# Minibinder vs. molybdopterin synthase sulfur carrier subunit: which mutations help at a greasy, arginine-flanked site?

The chemical problem here is a mixed surface. The target, the molybdopterin synthase sulfur carrier subunit from a Vulcanimicrobiota bacterium, offers a patch of exposed hydrophobic side chains with arginines around it and a flexible, glycine-rich tail alongside. A binder has to cover the greasy part, answer the positive charge, and find polar partners on exposed backbone. The binder is a 66-residue helical minibinder.

Target sequence: MQVRVLAFARLREMLETSEARVELPQGARIADVWEALERRFPALRGQSSWIRIACNGRLVDPNQSLLDGDEVALLPPVGGG

Starting binder sequence: MSLKEQFEKVLRYLQNGQRDEAFELAIRMKQANPDDYFINLLYNRMADGESPKELIRLVKVLAKLQ

In silico complex, binder last:
């Protein structure tokens, strides 16, 4: 299955892309997306505590299941800029 | 006007090149909802000088989240 990961603000700068397609096993969860992203983008290691994740119109937790074609937004913390 | 409609109006202002109008609306949204995460995210990106293209991409996502 495949999901679209959208990066904003400093996350876009850190990843040097605004969007990435991530291949995952069927039945994957948000936590699996994080593991795949950290392997592909080492700059994300240690950053998960500061990043909020939205999927399908909601903020989600790491156990949220995903479907093929889901849109996963990585949102930065508020403040600071 | 609902919060979703307000984000959609910000989006329309930005798409029309009306950045000042979009920012004024974001300020009013923040005044009415000072602790809202999504409003504060939008406001801070606008205040930091984010490009119109990136603001449009962000607001499309934020409107869906409402």
């Amino acid at each position: 299955m495949q999901v679209r990961v959208l990066a904003f603000a400093r996350l876009r700068e850190m990843l040097e892309t605004s969007e990435a397609r991530v291949e995952l096993p069927q039945g994957a969860r948000i936590a699996d997306v994080w593991e795949a992203l950290e392997r592909r983008f080492p700059a994300l290691r240690g950053q998960s505590s500061w990043i909020r994740i939205a999927c399908n119109g909601r903020l989600v937790d790491p156990n949220q299941s995903l479907l093929d074609g889901d849109e996963v937004a990585l949102l930065p913390p508020v403040g600071g800029g | 006007m609902s919060l979703k409609e307000q984000f959609e109006k910000v989006l329309r202002y930005l798409q029309n090149g009306q950045r000042d109008e979009a920012f004024e609306l974001a300020i009013r949204m923040k005044q009415a909802n000072p602790d809202d995460y999504f409003i504060n995210l939008l406001y801070n990106r606008m205040a930091d000088g984010e490009s119109p293209k990136e603001l449009i991409r962000l607001v499309k996502v934020l409107a869906k989240l409402q």

On the target, F8, A9, L59, L75, P76 and V78 supply most of the hydrophobic surface, and R12, R52 and R58 supply positive charge. The binder faces them with helices 3 and 4 and the loop between.

Structures and outcomes alike are computed: every gain or loss below is a predicted change in binding, and nothing has been measured. Each variant is compared with the parent sequence, meaning the best design so far.

## R19->E / N44->D / P52->T

This variant changes three binder residues. R19 (helix 2) and P52 (start of helix 4) have no steady contact with the target. N44 (helix 3) only brushes the target's V78 and G79.

The variant scores above the parent sequence, so all three mutations carry forward. E19 and T52 still touch nothing on the target, while D44 now makes an H-bond to the backbone of G79. That new bond may contribute, but the three changes were not separated.

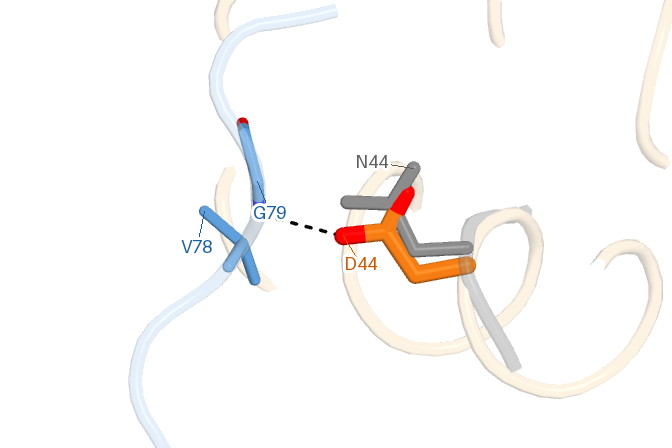
N44->D beside the target's V78 and G79, with the old side chain gray, the new one orange and the target's residues blue. Here and below, any dashes link polar atoms that lie close in one sampled model; a bond that most other predictions lack is treated as absent in the text.

## L58->I

L58 sits in helix 4 and packs against the target's F8. Isoleucine is equally greasy but branches closer to the backbone.

Predicted affinity falls sharply, and L58 stays. The model finds no reliable placement for the variant, so there are no new contacts to read. A difference in side-chain shape is the only obvious suspect, and the contacts don't confirm it.

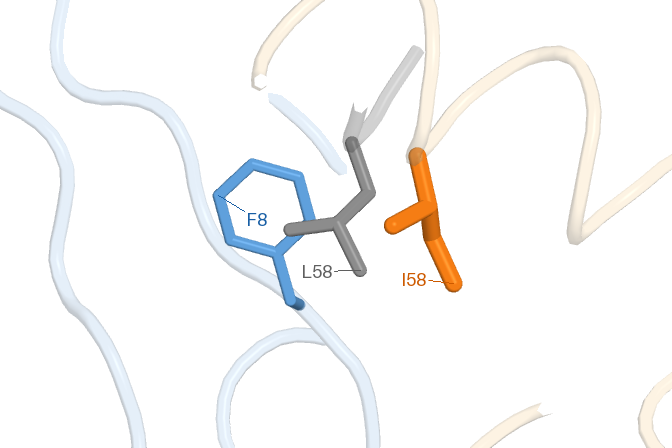
L58->I beside the target's F8.

## R45->M / V61->I

R45 (helix 3) lies against the target's A9, and V61 (helix 4) against F8. Both mutations put a larger or greasier side chain on the hydrophobic patch.

This variant scores above the parent sequence, and both mutations carry forward. M45 now covers F8 as well as A9, and I61 reaches A73 in addition to F8. R57 also no longer sits close to the like-charged R12. Greater hydrophobic coverage is the likely reason, though the two mutations can't be credited separately.

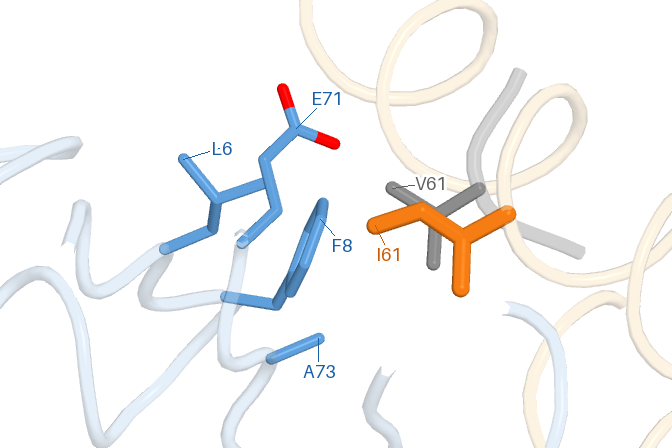
V61->I near the target's L6, F8, E71 and A73.

## L41->V / L58->Q

L41 (helix 3) packs on the target's L75, P76 and V78, and L58 packs on F8. One mutation trims a hydrophobic side chain; the other swaps one for a polar amide.

Predicted affinity drops a long way, and the parent sequence stands. No trustworthy pose emerges. Placing a polar group against F8 is a plausible cause, but the pair leaves the blame unassigned.

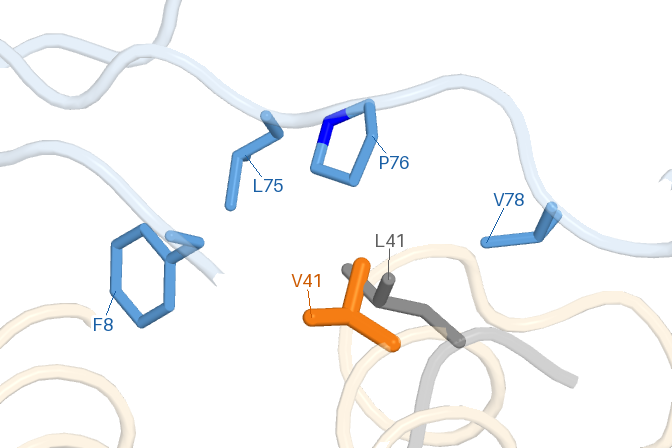
L41->V, with the target's F8, L75, P76 and V78 drawn.

## M45->Y / R57->E

M45 covers the target's F8 and A9. R57 (helix 4) packs on F8 and makes H-bonds to the backbone of A7 and S18. The variant brings in a bulky aromatic at 45 and reverses the charge at 57.

It scores far below the parent sequence, which is kept. The predicted complex is too uncertain to give contacts. E57 cannot be assumed to replace arginine's interactions, and Y45 may be too large, but neither effect is isolated.

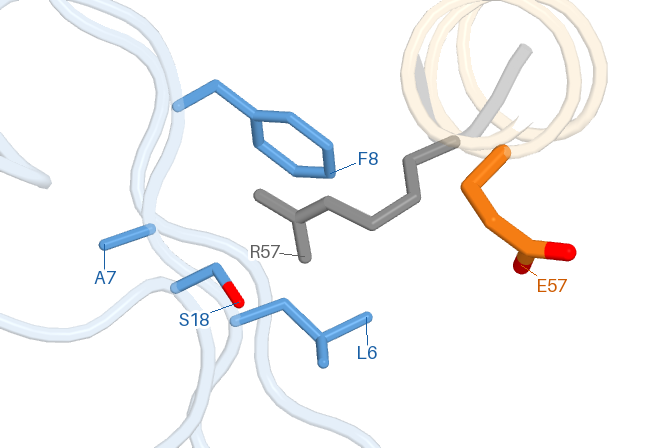
R57->E near the target's L6, A7, F8 and S18.

## E54->R / R57->A

E54 (helix 4) packs on the target's R12 and forms a salt bridge with it. R57 has the F8 packing and backbone H-bonds described above.

The variant scores below the parent sequence, and neither mutation is kept. R54 now sits near R12 with the same charge, and A57 keeps its packing on F8 but loses the H-bonds. Contacts also disappear elsewhere: Y37 with L75, F38 with L59, and M45 with A9. Turning an attraction to R12 into a repulsion probably hurts, although R57->A may share the cost.

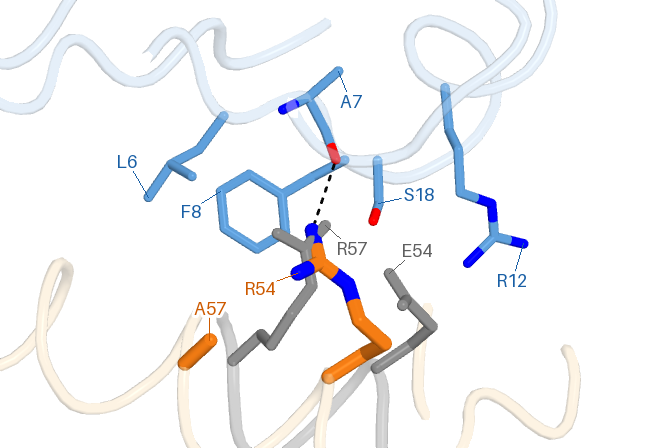
E54->R and R57->A, with the target's L6, A7, F8, R12 and S18 drawn.

## K64->F

K64 (helix 4) makes only light contact with the target's G57. Phenylalanine trades its charge for a large aromatic ring.

Despite the extra surface, predicted affinity falls steeply, and K64 stays. F64 does pack on N56 and G57, but R57 on the binder loses its H-bond to the backbone of S18 and ends up near the like-charged R12. The new packing apparently doesn't repay those changes.

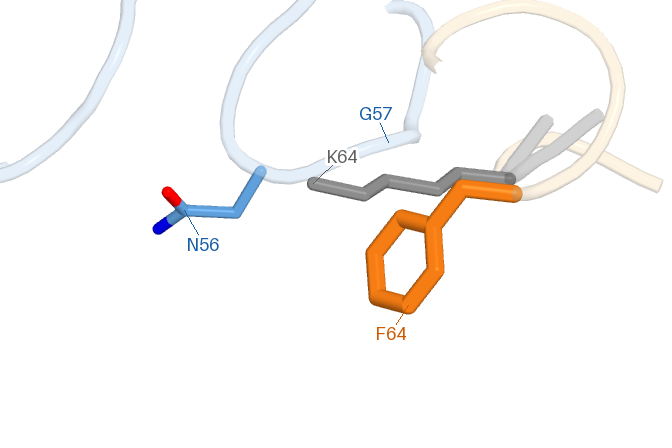
K64->F against the target's N56 and G57.

## R57->N

This mutation tests R57 alone. The arginine packs on the target's F8 and makes H-bonds to the backbone of A7 and S18; asparagine is shorter and uncharged.

The variant scores level with the parent sequence, so R57 is retained. N57 keeps the packing on F8 and loses both H-bonds. Those bonds may therefore add little net predicted affinity here.

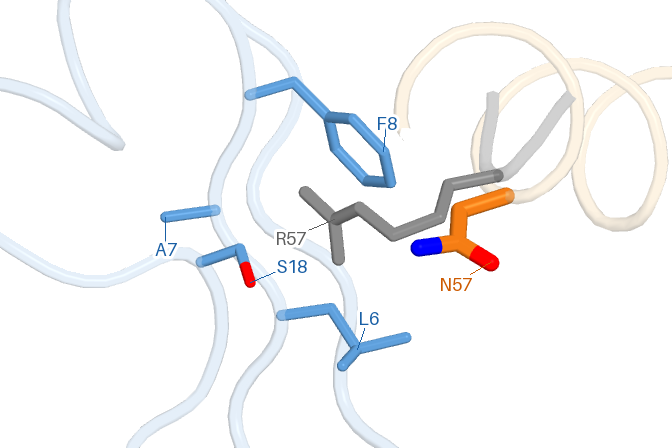
R57->N near the target's L6, A7, F8 and S18.

## E50->Y

E50, in the loop between helices 3 and 4, forms a salt bridge with the target's R12. Tyrosine removes the negative charge and adds an aromatic ring.

Predicted affinity falls by a large margin, and E50 stays. Y50 packs on A9, but M45 gives up F8, and R57 moves close to R12, like charge to like. Losing the negative partner for R12 is the likeliest explanation.

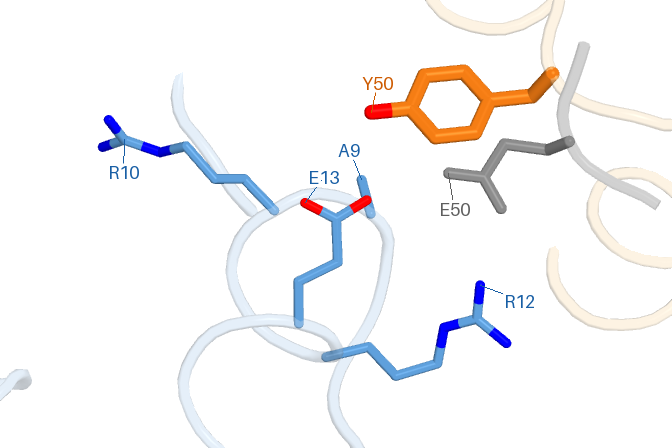
E50->Y, with the target's A9, R10, R12 and E13 drawn.

## F38->I / E54->Q / K64->V

F38 (helix 3) packs on the target's L59, E54 pairs with R12, and K64 lightly touches G57. The variant replaces an aromatic with an aliphatic side chain, and two charged residues with neutral ones.

It scores far below the parent sequence, which remains in place. The model offers no dependable pose. Losing the charge that faces R12 fits the result, but three simultaneous mutations can't be untangled.

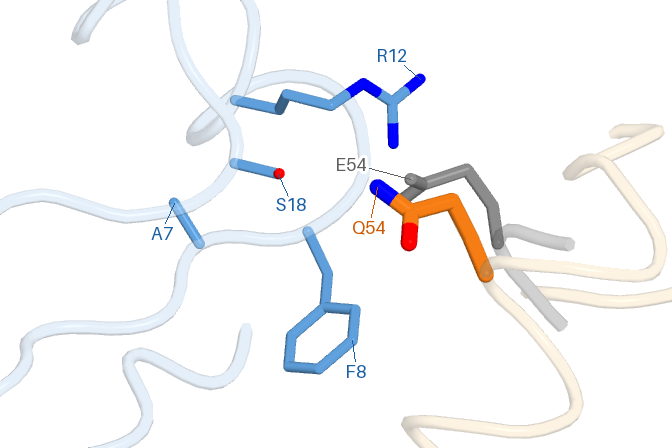
E54->Q near the target's A7, F8, R12 and S18.

## F38->H / L41->E / E54->S

F38 packs on the target's L59, L41 on L75, P76 and V78, and E54 pairs with R12. All three positions become polar or smaller, and L41 gains a negative charge.

Predicted affinity collapses, and the parent sequence is unchanged. The binding arrangement can't be predicted with confidence. A charged E41 is poorly suited to that hydrophobic surface, which is a reasonable but unisolated explanation.

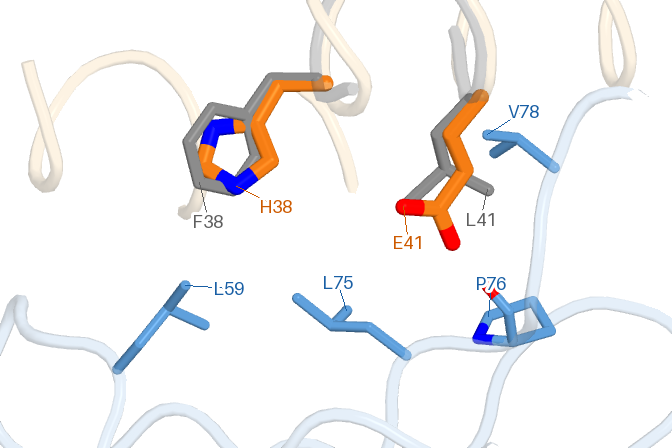
F38->H and L41->E laid onto the earlier design's pose, with the target's L59, L75, P76 and V78 drawn.

## E50->I

Here the loop residue E50, the salt-bridge partner of the target's R12, becomes a greasy isoleucine with no other mutation.

The variant scores below the parent sequence, and glutamate is kept. I50 finds no steady contact. R57 gains a salt bridge with the target's E19, yet loses its H-bond to the backbone of A7, while Y37 lets go of L75 and M45 of F8. The missing negative charge opposite R12 is again the simplest reading.

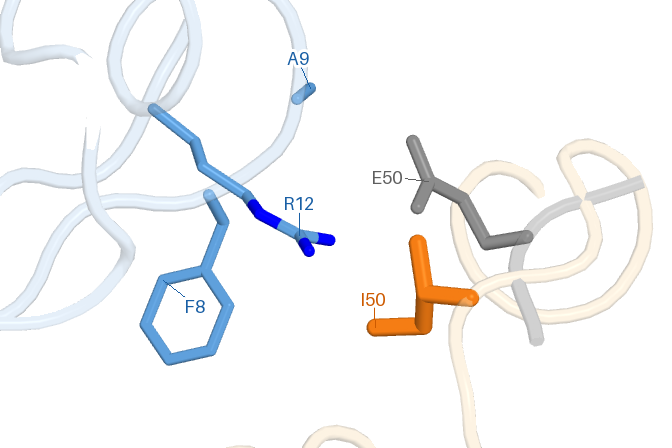
E50->I near the target's F8, A9 and R12.

## L41->W / D44->Y

L41 packs on the target's L75, P76 and V78, and D44 makes its H-bond to the backbone of G79. Both positions receive large aromatics.

Predicted affinity falls heavily, and both original residues stay. No pose is firm enough to interpret. Crowding by two bulky side chains is possible, but the effects of 41 and 44 remain mixed.

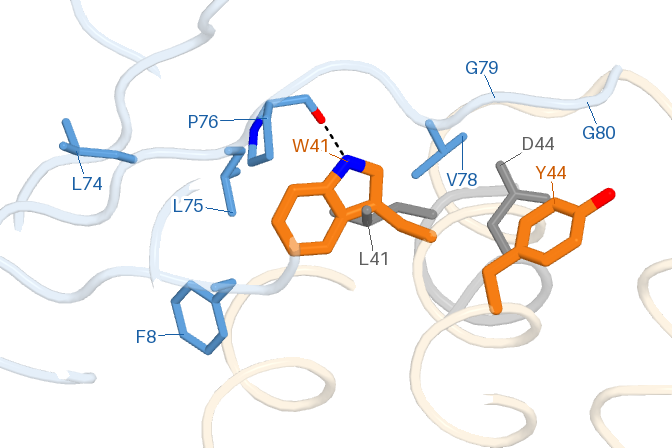
L41->W and D44->Y, with the target's F8, L74, L75, P76, V78, G79 and G80 drawn.

## Y37->A / L65->A

Y37 (helix 3) packs on the target's R52, L75 and V78 and makes an H-bond to the backbone of P76. L65 (helix 4) packs on A54, G57 and R58. Alanine removes most of both side chains.

The variant scores far below the parent sequence and is dropped. The model can't place it reliably. The likely cause is lost contact area, plus the loss of tyrosine's hydroxyl, though the share owed to each position is unknown.

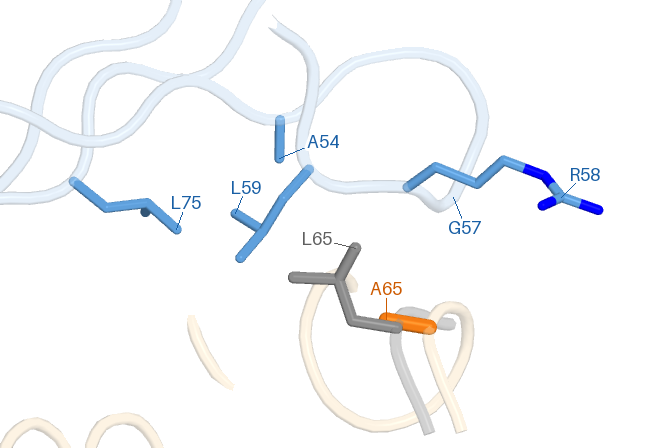
L65->A laid onto the earlier design's pose, near the target's A54, G57, R58, L59 and L75.

## E50->D / R57->Y

E50 holds its salt bridge with the target's R12, and R57 its F8 packing and backbone H-bonds. Aspartate keeps the negative charge on a shorter side chain; tyrosine replaces a positive charge with an aromatic ring.

Predicted affinity plunges, and the parent sequence holds. With no confident complex, the contacts don't explain why. D50 may be too short to serve R12 as well, but R57->Y could be equally responsible.

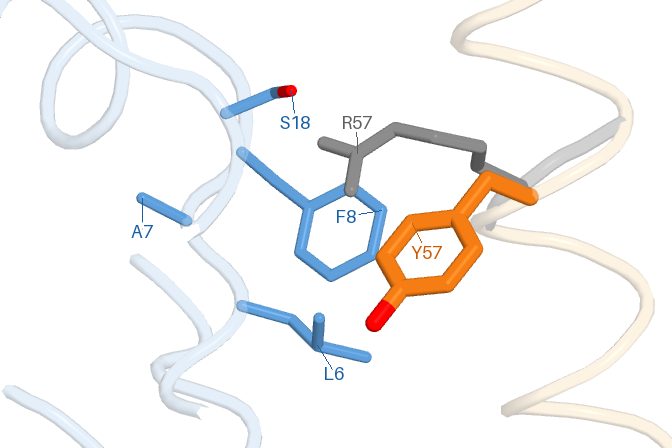
R57->Y laid onto the earlier design's pose, near the target's L6, A7, F8 and S18.

## R57->G / I61->P

R57 contacts the target's F8, A7 and S18, while I61 packs on F8 and A73. Both positions lie within helix 4.

This variant scores far below the parent sequence, and neither mutation is adopted. No usable pose results. Glycine loosens helices and proline disrupts them, so damage to helix 4 itself is a likely reason, on top of the lost side chains.

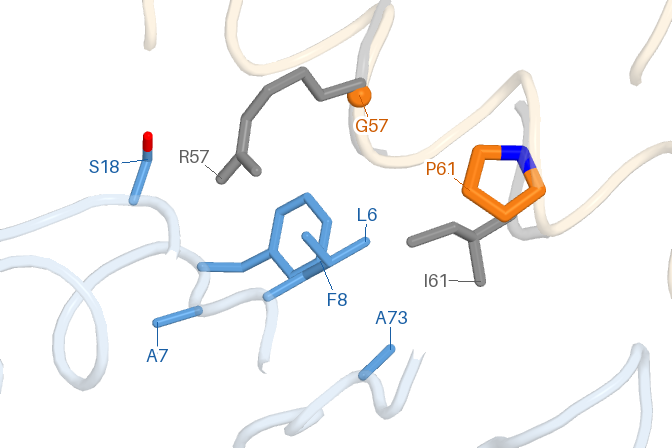
R57->G and I61->P laid onto the earlier design's pose, near the target's L6, A7, F8, S18 and A73.

## L41->V / E50->G / L58->V

L41 packs on the target's L75, P76 and V78, E50 pairs with R12, and L58 packs on F8. All three side chains shrink.

The variant scores below the parent sequence, which stays. V41 keeps P76 and V78 but loses L75, V58 still packs on F8, and G50 touches nothing steadily. E54 gains an H-bond to the backbone of A9, and R57 exchanges its backbone H-bonds for one to S18 while sitting near the like-charged R4. Lost packing and the lost charge at 50 both fit, but can't be ranked.

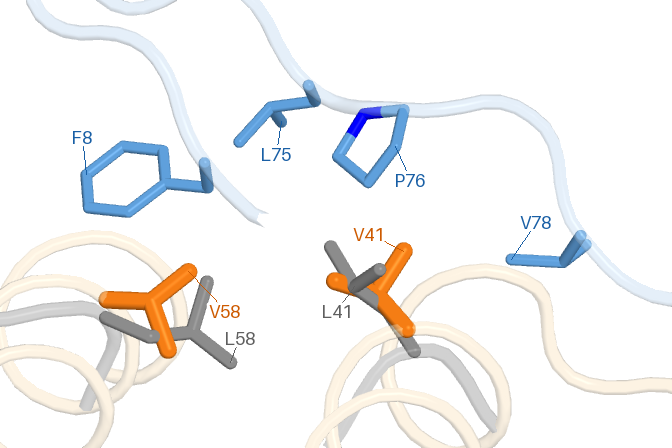
L41->V and L58->V, with the target's F8, L75, P76 and V78 drawn.

## K9->Q / N40->S

K9 (helix 1) has no steady contact with the target. N40 (helix 3) packs on V78.

Predicted affinity is essentially unchanged, so the parent sequence is retained. Q9 remains out of contact, and S40 still packs on V78. Keeping that contact with a smaller polar side chain is consistent with the flat result.

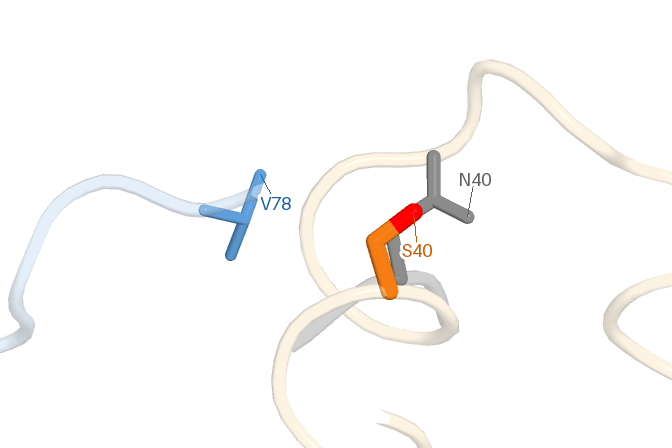
N40->S beside the target's V78.

## L58->I, with M45 and I61 in place

The same mutation as in the earlier L58->I variant now meets different neighbors, since the parent sequence carries M45 and I61. L58 packs on the target's F8.

This time the variant scores above the parent sequence, and I58 is carried forward. It keeps the packing on F8, while M45 loses its own contact there. The contacts show no clear gain; the changed hydrophobic neighbors may be what lets isoleucine fit.

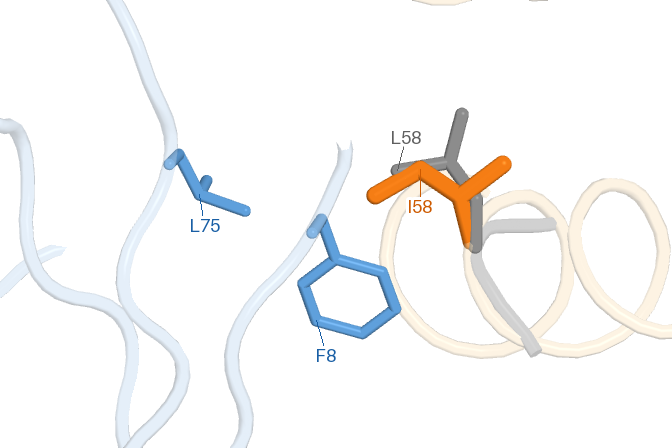
L58->I near the target's F8 and L75.

## The best design

This last variant is the overall best, with predicted affinity far above the starting design's. It carries R19->E, N44->D, P52->T, R45->M, V61->I and L58->I.

Final binder sequence: MSLKEQFEKVLRYLQNGQEDEAFELAIRMKQANPDDYFINLLYDMMADGESTKELIRIVKILAKLQ

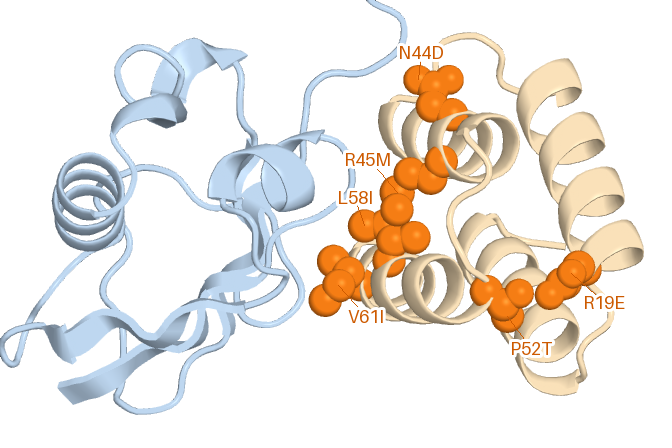
The whole final complex, with the target pale blue, the binder pale orange, and the side chains that differ from the start shown as orange spheres.

## What this target wants from a binder

**Hydrophobic cover.** The predictions favor greasy side chains at 41, 45, 58 and 61, facing the target's F8, A9, L75, P76 and V78. L41 is the safest choice at its position, since every variant that replaces it loses, though always alongside other mutations. M45 and I61 arrive together as a gain. At 58, isoleucine depends on context: it fails before M45 and I61 are present and helps after.

**Negative charge facing R12.** E50 has the clearest support, because tyrosine and isoleucine each lose there as single mutations. E54 looks similar, but its replacements were only tried in company.

**Anchors at the edges.** Y37, F38 and L65 are best kept as large side chains, although no variant tests any of them alone. D44 offers an H-bond to the backbone of G79 and comes in with a winning set.

**Tolerant spots.** N40 accepts serine with little change. R57 accepts asparagine, but its other replacements all sit in losing combinations.

**What to avoid.** The predictions disfavor an aromatic at 64, loss of the negative charge at 50, and, less certainly, polar groups at 41 or 58 and helix breakers in helix 4. Extra contact alone is a poor guide: F64 and Y50 both gain packing and still lose.